Mutating a nanobody against a xylose isomerase-like TIM barrel domain-containing protein

Target sequence: MDPAQFRKLCEERGISIPSTGTGFEELEKDPQAVADRAKALGAKYVMCAWIPHKKGEFNKENADRAIAAFNKGGKVLREKWDNLQISCAWPHGDETLLDYMIRNTDPNYVALQMDVMWTHFGGGNPVGLLQQYGKRWVSLHLKDFRKGAPRDMTGLTGPENDVPLGQGELDIPGILRESNKLGIKHMFIEDESDLELENLPKSIAYLRSLKY

Starting nanobody, the first parent (numbered sequentially, not by an antibody scheme): DVQLVESGGGLVQPGGSLRLSCAASGRTSSIIAIGWFRQAPGKAREFVVAIIGRDFILDAVSLEGRFTISRDNAKNTVYLQINSLRPEDTAVYYCASSTSSLINLDNLEAWFQYWGQGTLVTVSS

Predicted structure:
């Protein structure tokens, strides 16, 4: 189906297409093509899920490259599509580099997506970060972390540590309550275990059981 | 790379029953969810029921249990049994599937990537 036709059908039914994806290098090199695709879908956000770096070695030079690409690309996107922003997933739990990137990206161009499990894994506090940066957050990826599993800054953990929502150590109800206060409307369950067929139903059942 | 073909629609009397079929082909081993949506004339497409994973059934609460999904894995076919048909059940019924382990909680329809062409069910008034 043609993207513009699909967009029209969704709008007629009150359904929004909140985001479309891009690779970092595509956004850096050809933001015009990214803008054209997002406009055809009527997307509000272009999601860049990964910033190039050596695994476990995200550093200031990587952040500076991303800041430049997001500010420059975001300006091009905004000039072509008035309400379009870049949504950026934080690559790991280093709060110093996260704060640096937030302060050096234009909020008119760049919004934030929180991967709650990876934030926790890297030593961050999801509820605290939601509170600290407020309306900069526009979406969440919900994932839980096995109780008592080791945490560090490597970005590497075993698939057995990716457990159904509610079976791990994250404060999922607290995260959801804070996201509601902030008006965050875009929430995703992601399961990267070897057991997603078993675990996704458990996560869905848990969320349906919650009152938040 | 998943193809879905619905069949079994038609004209039925109120109070009757109908079974829809959805034949899946292509990369069916990658399917994480498969199920049914419907669209009544002049209305938004709405979720009916799906199988997620091996055997978890997620259904729309508003449909009062009159819609039953089942699967025949040997035939790569999913069925929708509709009982006690009412005129308001008149709609195009779509089979849909997803291969994504990333579930969009604010728009369940957007999670389903592959769609059949639909089959019309008409319940005489």
């Amino acid at each position: 189906m043609d993207p513009a036709q699909f967009r029209k059908l969704c709008e007629e039914r009150g359904i929004s297409i909140p985001s479309t994806g891009t690779g970092f290098e595509e956004l850096e090199k050809d933001p015009q093509a990214v803008a054209d695709r997002a406009k055809a879908l009527g997307a509000k956000y272009v999601m860049c899920a990964w910033i190039p770096h050596k695994k476990g070695e995200f550093n200031k030079e990587n952040a500076d490259r991303a800041i430049a690409a997001f500010n420059k690309g975001g300006k091009v996107l905004r000039e072509k599509w008035d309400n379009l922003q870049i949504s950026c997933a934080w690559p790991h739990g280093d709060e110093t580099l996260l704060d640096y990137m937030i302060r050096n990206t234009d909020p008119n161009y760049v919004a934030l997506q929180m991967d709650v499990m990876w934030t926790h894994f890297g030593g961050g506090n999801p509820v605290g970060l939601l509170q600290q940066y407020g309306k900069r957050w526009v979406s969440l990826h919900l994932k839980d972390f096995r109780k008592g599993a080791p945490r560090d800054m490597t970005g590497l953990t075993g698939p057995e540590n990716d457990v159904p929502l509610g079976q791990g150590e994250l404060d999922i109800p607290g995260i959801l309550r804070e996201s509601n206060k902030l008006g965050i409307k875009h929430m995703f369950i992601e399961d990267e275990s070897d057991l997603e067929l078993e675990n996704l139903p458990k996560s869905i059942a848990y969320l349906r059981s919650l009152k938040y | 790379d998943v193809q879905l073909v619905e069949s079994g629609g038609g004209l039925v009397q109120p109070g009757g029953s109908l079974r829809l079929s959805c034949a899946a082909s292509g990369r069916t081993s990658s399917i994480i969810a498969i199920g049914w949506f419907r669209q009544a004339p002049g209305k938004a497409r709405e979720f009916v029921v799906a199988i997620i994973g091996r055997d978890f059934i997620l259904d729309a609460v508003s449909l009062e249990g009159r819609f039953t999904i089942s699967r025949d894995n040997a035939k790569n076919t999913v069925y929708l049994q509709i009982n006690s048909l009412r005129p308001e059940d008149t709609a195009v019924y779509y089979c849909a599937s997803s291969t994504s382990s990333l579930i969009n909680l604010d728009n369940l329809e957007a999670w389903f990537q592959y769609w059949g062409q639909g089959t019309l069910v008409t319940v005489s008034s």

All structures and effects on binding described here come from computer prediction, and none from a laboratory measurement.

1. What is your call on the binder's I103P: keep, cut, or indifferent? Prediction: cut; binding worsens sharply. In the parent, I103 of CDR3 makes a backbone hydrogen bond with the target's strand residue I189 and rests against target I189, L200 and I204. The variant has no reliable docked structure. Proline lacks a backbone NH and restricts the chain, so it probably disrupts this strand pairing.

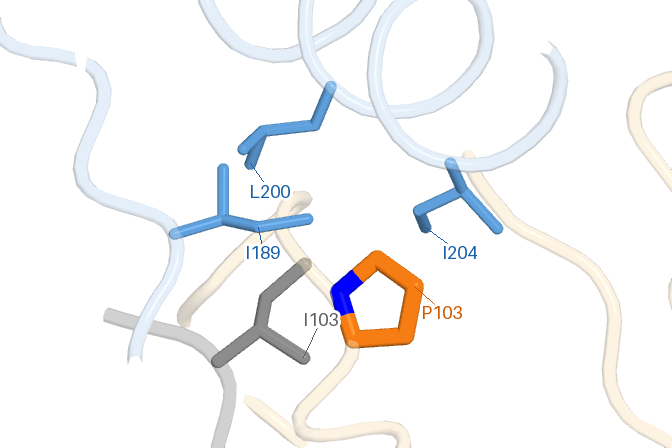
I103P overlaid on the parent's pose near target I189, L200 and I204, with the old side chain gray, the new one orange and target residues blue. In every panel, a dashed line is a polar contact in that particular model; a bond that most other predictions lack is treated as absent in the text.

2. How does R54L, in CDR2, alter the interaction between binder and target? Prediction: it leaves the interaction essentially unaltered. Arginine only grazes the target's helical L197, and leucine does the same. Making the side chain hydrophobic seems to achieve little without closer contact. The parent stays.

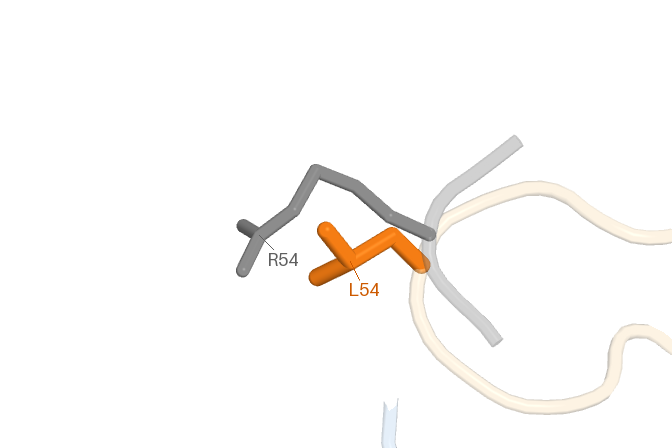
R54L, with no target residue close enough to draw.

3. Would R54Y be likely to compromise the binder's hold? Prediction: unlikely; the hold would probably tighten. Where arginine brushes target L197, tyrosine settles against it. Its broad ring plausibly covers a hydrophobic surface that neither arginine nor leucine engages well. This variant becomes the parent.

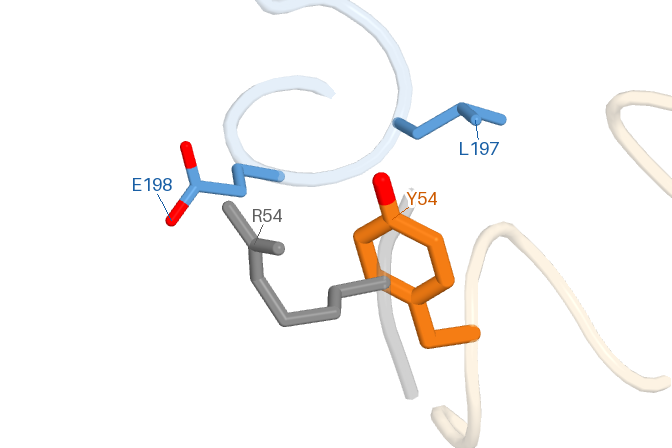
R54Y beside target L197 and E198.

4. Is I103G harmful or helpful? Prediction: very harmful, apparently. The parent's isoleucine pairs with the backbone of target I189 and contacts L200 and I204, whereas the glycine variant cannot be placed with confidence. Glycine retains an NH, so the likely trouble is the missing hydrophobic side chain and a floppier backbone. The mutation is dropped.

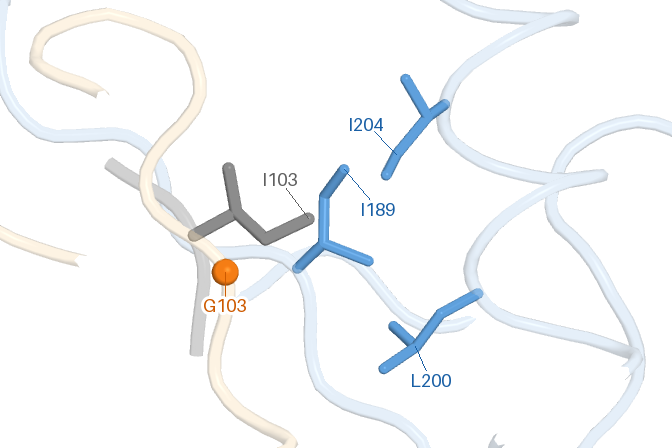
I103G with target I189, L200 and I204.

5. Does the combination of F56W, L58V and S101A help or hurt? Prediction: it hurts badly. In the parent's CDR2, F56 lies on target P201, I204 and A205, and L58 on target R208. In CDR3, S101 hydrogen bonds with target D191 and touches E196. No dependable pose emerges for the variant. Tryptophan might crowd the helix, or valine might fall short of it, but no single mutation can be blamed. None is retained.

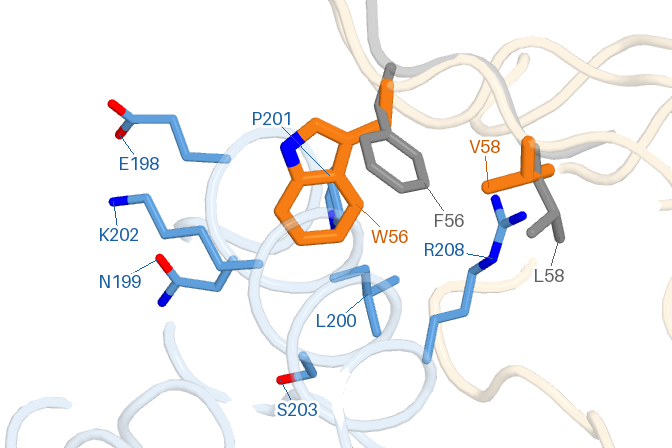
F56W and L58V overlaid on the parent's pose, near target E198 through S203 and R208.

6. Would you estimate that S100Y improves, impairs, or maintains binding? Prediction: it likely impairs binding. Neither serine nor tyrosine at this CDR3 position makes a lasting contact with the target, so the contacts do not explain the loss. The parent is unchanged.

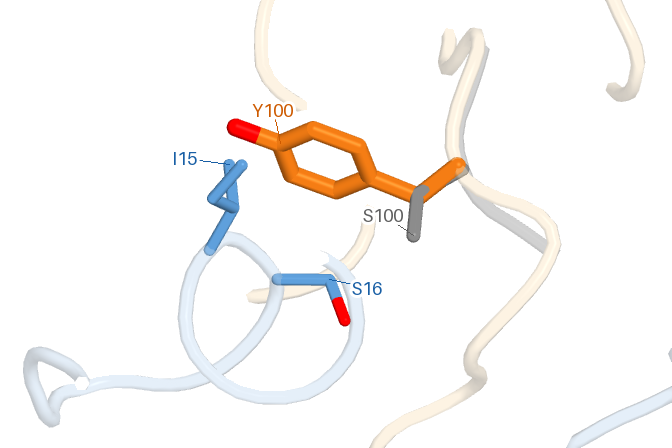
S100Y near target I15 and S16.

7. Keep, cut, or indifferent: L58E, I103L and D106V together? Prediction: indifferent; binding is about flat. E58 replaces leucine's packing against target R208 with a salt bridge. L103 preserves the backbone bond to target I189 and the contacts with L200 and I204. In CDR3, D106 touches target K185 and H186 and hydrogen bonds to the latter, while valine merely skims K185 and M187. The binder's F56 also loses target A205. Gains and losses may cancel, and the set is not adopted.

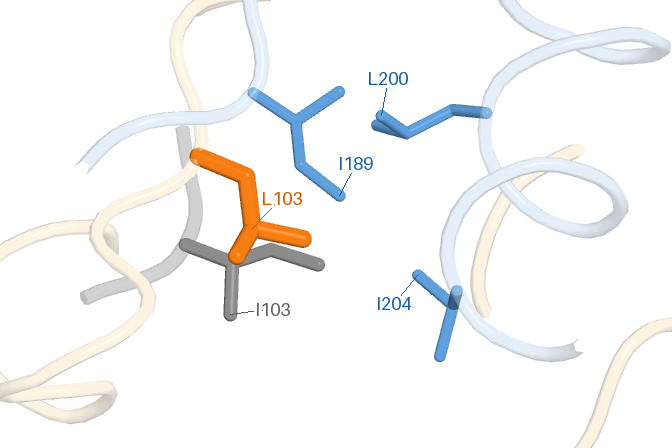
I103L among target I189, L200 and I204.

8. What does Y114E do to the interaction? Prediction: it leaves it much as it was. This CDR3 position has no persistent target contact with either residue, which probably explains why swapping a ring for a negative charge matters so little. The parent keeps Y114.

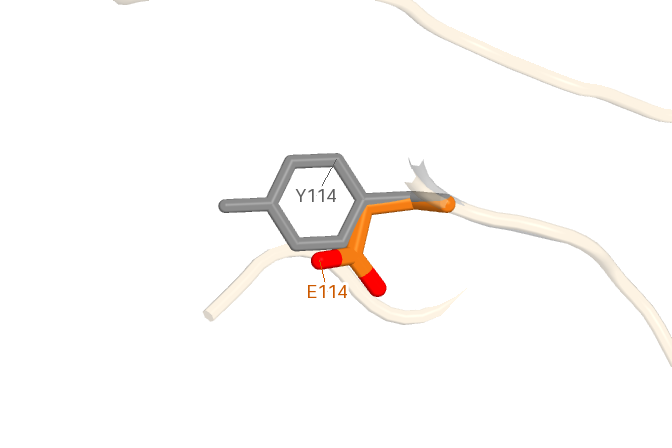
Y114E, with the old binder overlaid on the new pose and no target residue near enough to draw.

9. Is N104R likely to weaken the binder's grip? Prediction: unlikely; the grip probably stays the same. Both side chains at this CDR3 position lean on the target's strand residue F188, although the binder's L102 loses target H141. There seems to be room for a long, charged residue, but no reward for it. The parent stands.

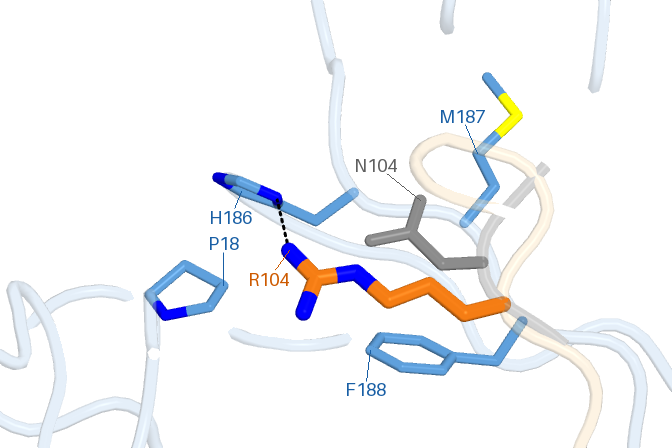
N104R with target P18, H186, M187 and F188.

10. Are Y54R, I57T and N104S, taken together, harmful or helpful? Prediction: neither, apparently. Restoring arginine reduces the packing on target L197 to a glancing touch. T57 in CDR2 just reaches target R208, where isoleucine has no steady contact, and S104 keeps asparagine's contact with target F188. The other two mutations might offset the loss of tyrosine, but this variant cannot separate their effects. It is set aside.

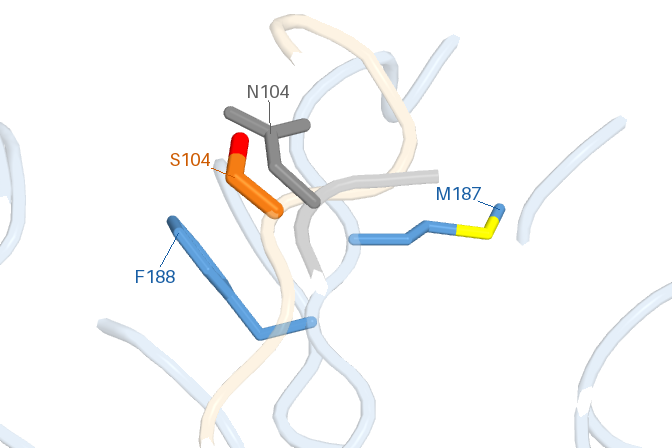
N104S beside target M187 and F188.

11. Does D59I help or hurt? Prediction: it hurts greatly. D59 in CDR2 makes only marginal contact with target R208, yet the isoleucine variant yields no trustworthy complex. So light a contact does not account for the result. Aspartate may offer a favorable charge near the arginine or support the binder's own loop. D59 stays.

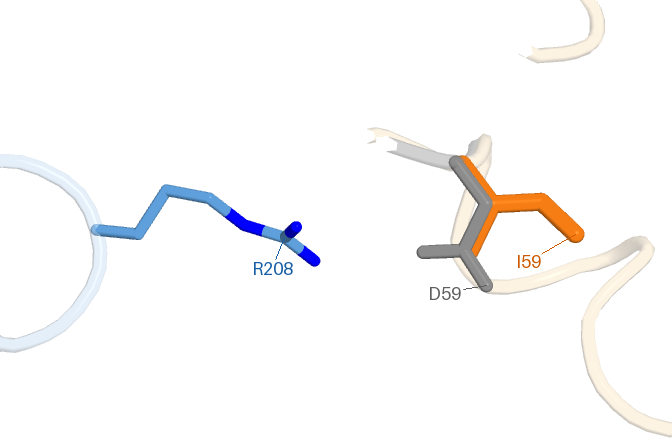
D59I overlaid on the parent's pose, near target R208.

12. What is your estimate for I103M: is binding improved, impaired, or maintained? Prediction: likely improved. Methionine keeps the backbone bond to target I189 and the contacts with L200 and I204, and adds packing on I189 that the parent lacks. The binder's I52 and W111 now reach target L200 and its L105 reaches target F188, though its D106 loses the hydrogen bond to target H186. A long, flexible hydrophobic side chain may fit better between strand and helix, letting its neighbors close in. This variant is the new parent.

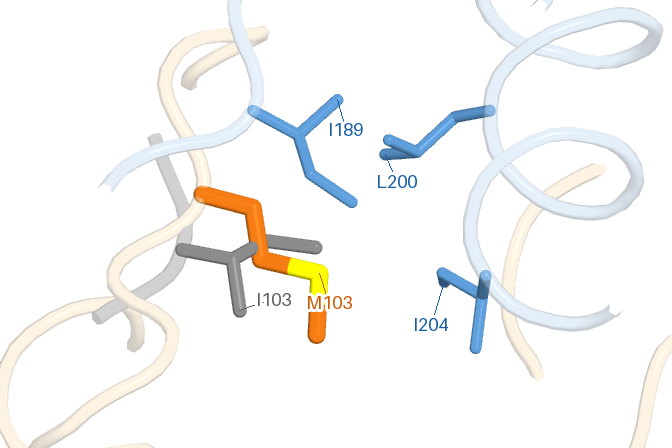
I103M among target I189, L200 and I204.

13. How would you call I32N: keep, cut, or indifferent? Prediction: cut; binding becomes far worse. I32 in CDR1 sits against target L197, and with asparagine no convincing binding arrangement is found. A polar amide is probably a poor partner for this leucine, since burying it costs hydrogen bonds to water. The parent retains I32.

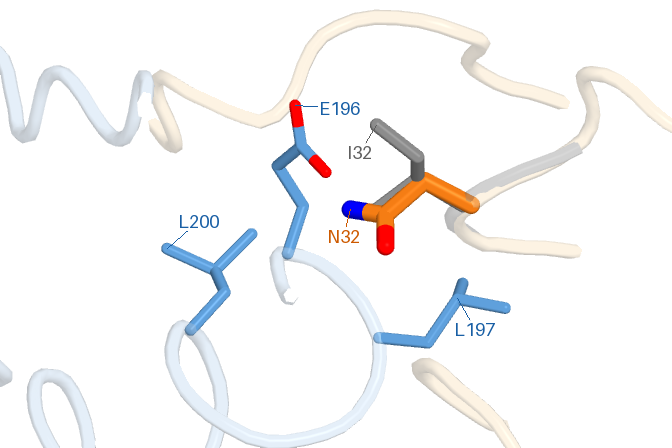
I32N overlaid on the parent's pose, near target E196, L197 and L200.

14. How does L102T change the interaction with the target? Prediction: it leaves the interaction roughly unaltered. Leucine at this CDR3 position spans target H141, F188 and E190 on the strands, while the shorter threonine reaches only F188. The two lost contacts therefore seem to contribute little. The mutation is not carried forward.

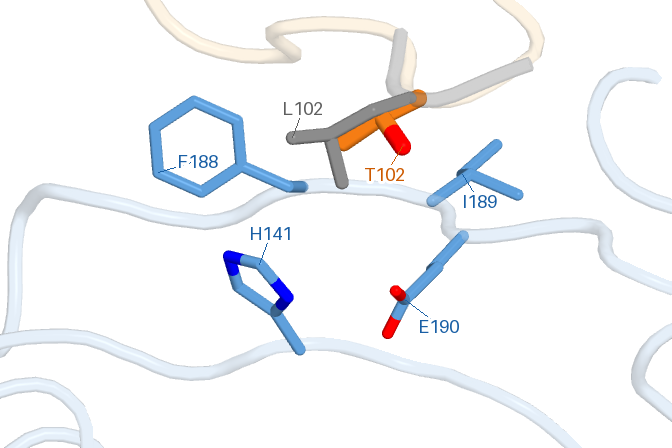
L102T with target H141, F188, I189 and E190.

15. Would T99S loosen the binder's hold? Prediction: unlikely; the hold probably stays as it is. Neither residue at this CDR3 position touches the target consistently, and the swap removes only a methyl group while keeping the hydroxyl. The parent remains in place.

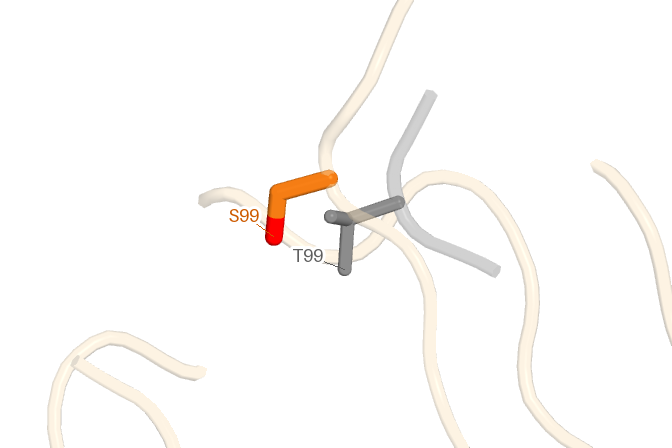
T99S, with no target residue within drawing range.

16. Is L105I helpful or harmful? Prediction: neither, apparently. Isoleucine preserves this CDR3 position's backbone hydrogen bond with target M187 and its packing on M187, I189 and L207, losing only F188. This hydrophobic patch appears to accept either branching pattern. The parent keeps leucine.

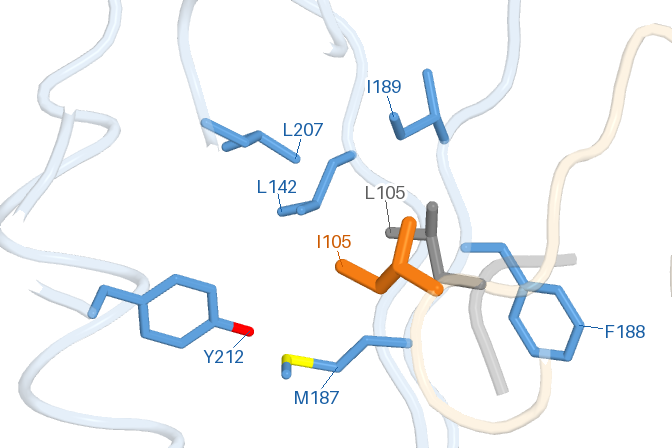
L105I with target L142, M187, F188, I189, L207 and Y212.

17. Do F56Y, S101A and N104S together help or hurt? Prediction: they help. Y56 keeps phenylalanine's contacts with target P201 and I204, adds A205, and hydrogen bonds to R208, something phenylalanine's ring has no hydroxyl for. A101 gives up serine's extra hydrogen bond to target D191 but keeps the backbone pairing, and it nestles against D191 and E196. S104 still touches target F188, and the binder's D106 regains its bond to target H186. The tyrosine is a plausible contributor, but the gain can be credited only to the set. All three are carried forward.

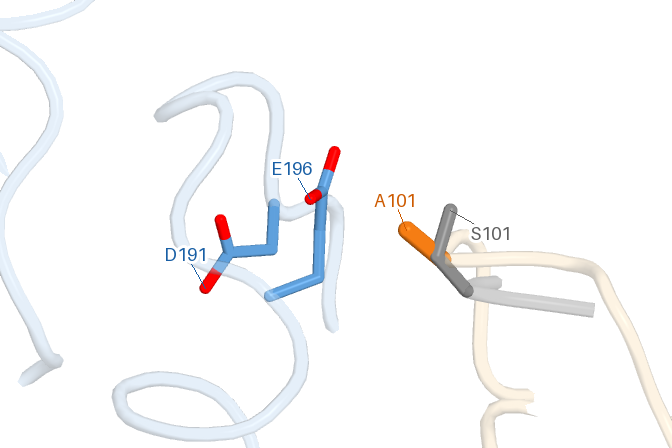
S101A beside target D191 and E196.

That variant is the best design overall. It carries R54Y, F56Y, S101A, I103M and N104S, has a confidently modelled interface, and is predicted to bind far better than the starting nanobody.

Final sequence: DVQLVESGGGLVQPGGSLRLSCAASGRTSSIIAIGWFRQAPGKAREFVVAIIGYDYILDAVSLEGRFTISRDNAKNTVYLQINSLRPEDTAVYYCASSTSALMSLDNLEAWFQYWGQGTLVTVSS

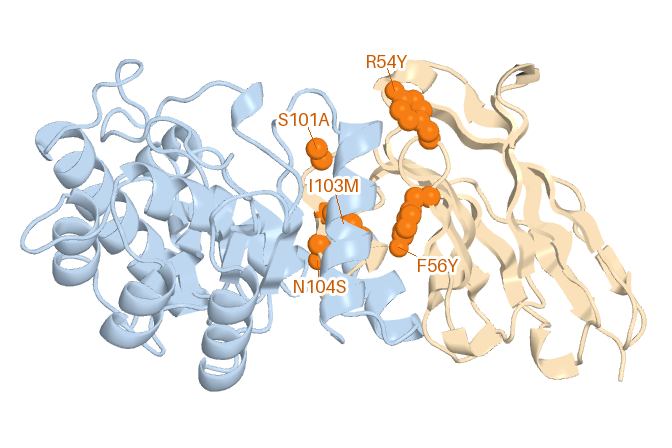
The final complex, with the target pale blue, the binder pale orange and the side chains that differ from the start as orange spheres.

So what does this target want from a binder? The predictions favor a CDR3 that pairs with its strand, through backbone bonds from binder positions 101, 103 and 105 to target D191, I189 and M187. Position 103 needs a substantial hydrophobic side chain facing target I189, L200 and I204, with methionine the best of those tried. Position 105 takes leucine or isoleucine, while 102 and 104 are more forgiving.

Along the target's helix, the predictions favor hydrophobic cover for L197 from the binder's I32 and Y54. The binder's I52 and W111 meet target L200, and its Y56, adopted as part of a set, lies on target P201, I204 and A205 with a hydrogen bond to R208.

The models argue against proline or glycine at binder position 103, asparagine at 32, isoleucine at 59, tyrosine at 100, and the combination of F56W, L58V and S101A. Extra charge or a new salt bridge brings no clear predicted gain in the variants tried, whereas each predicted improvement comes with added packing against the target.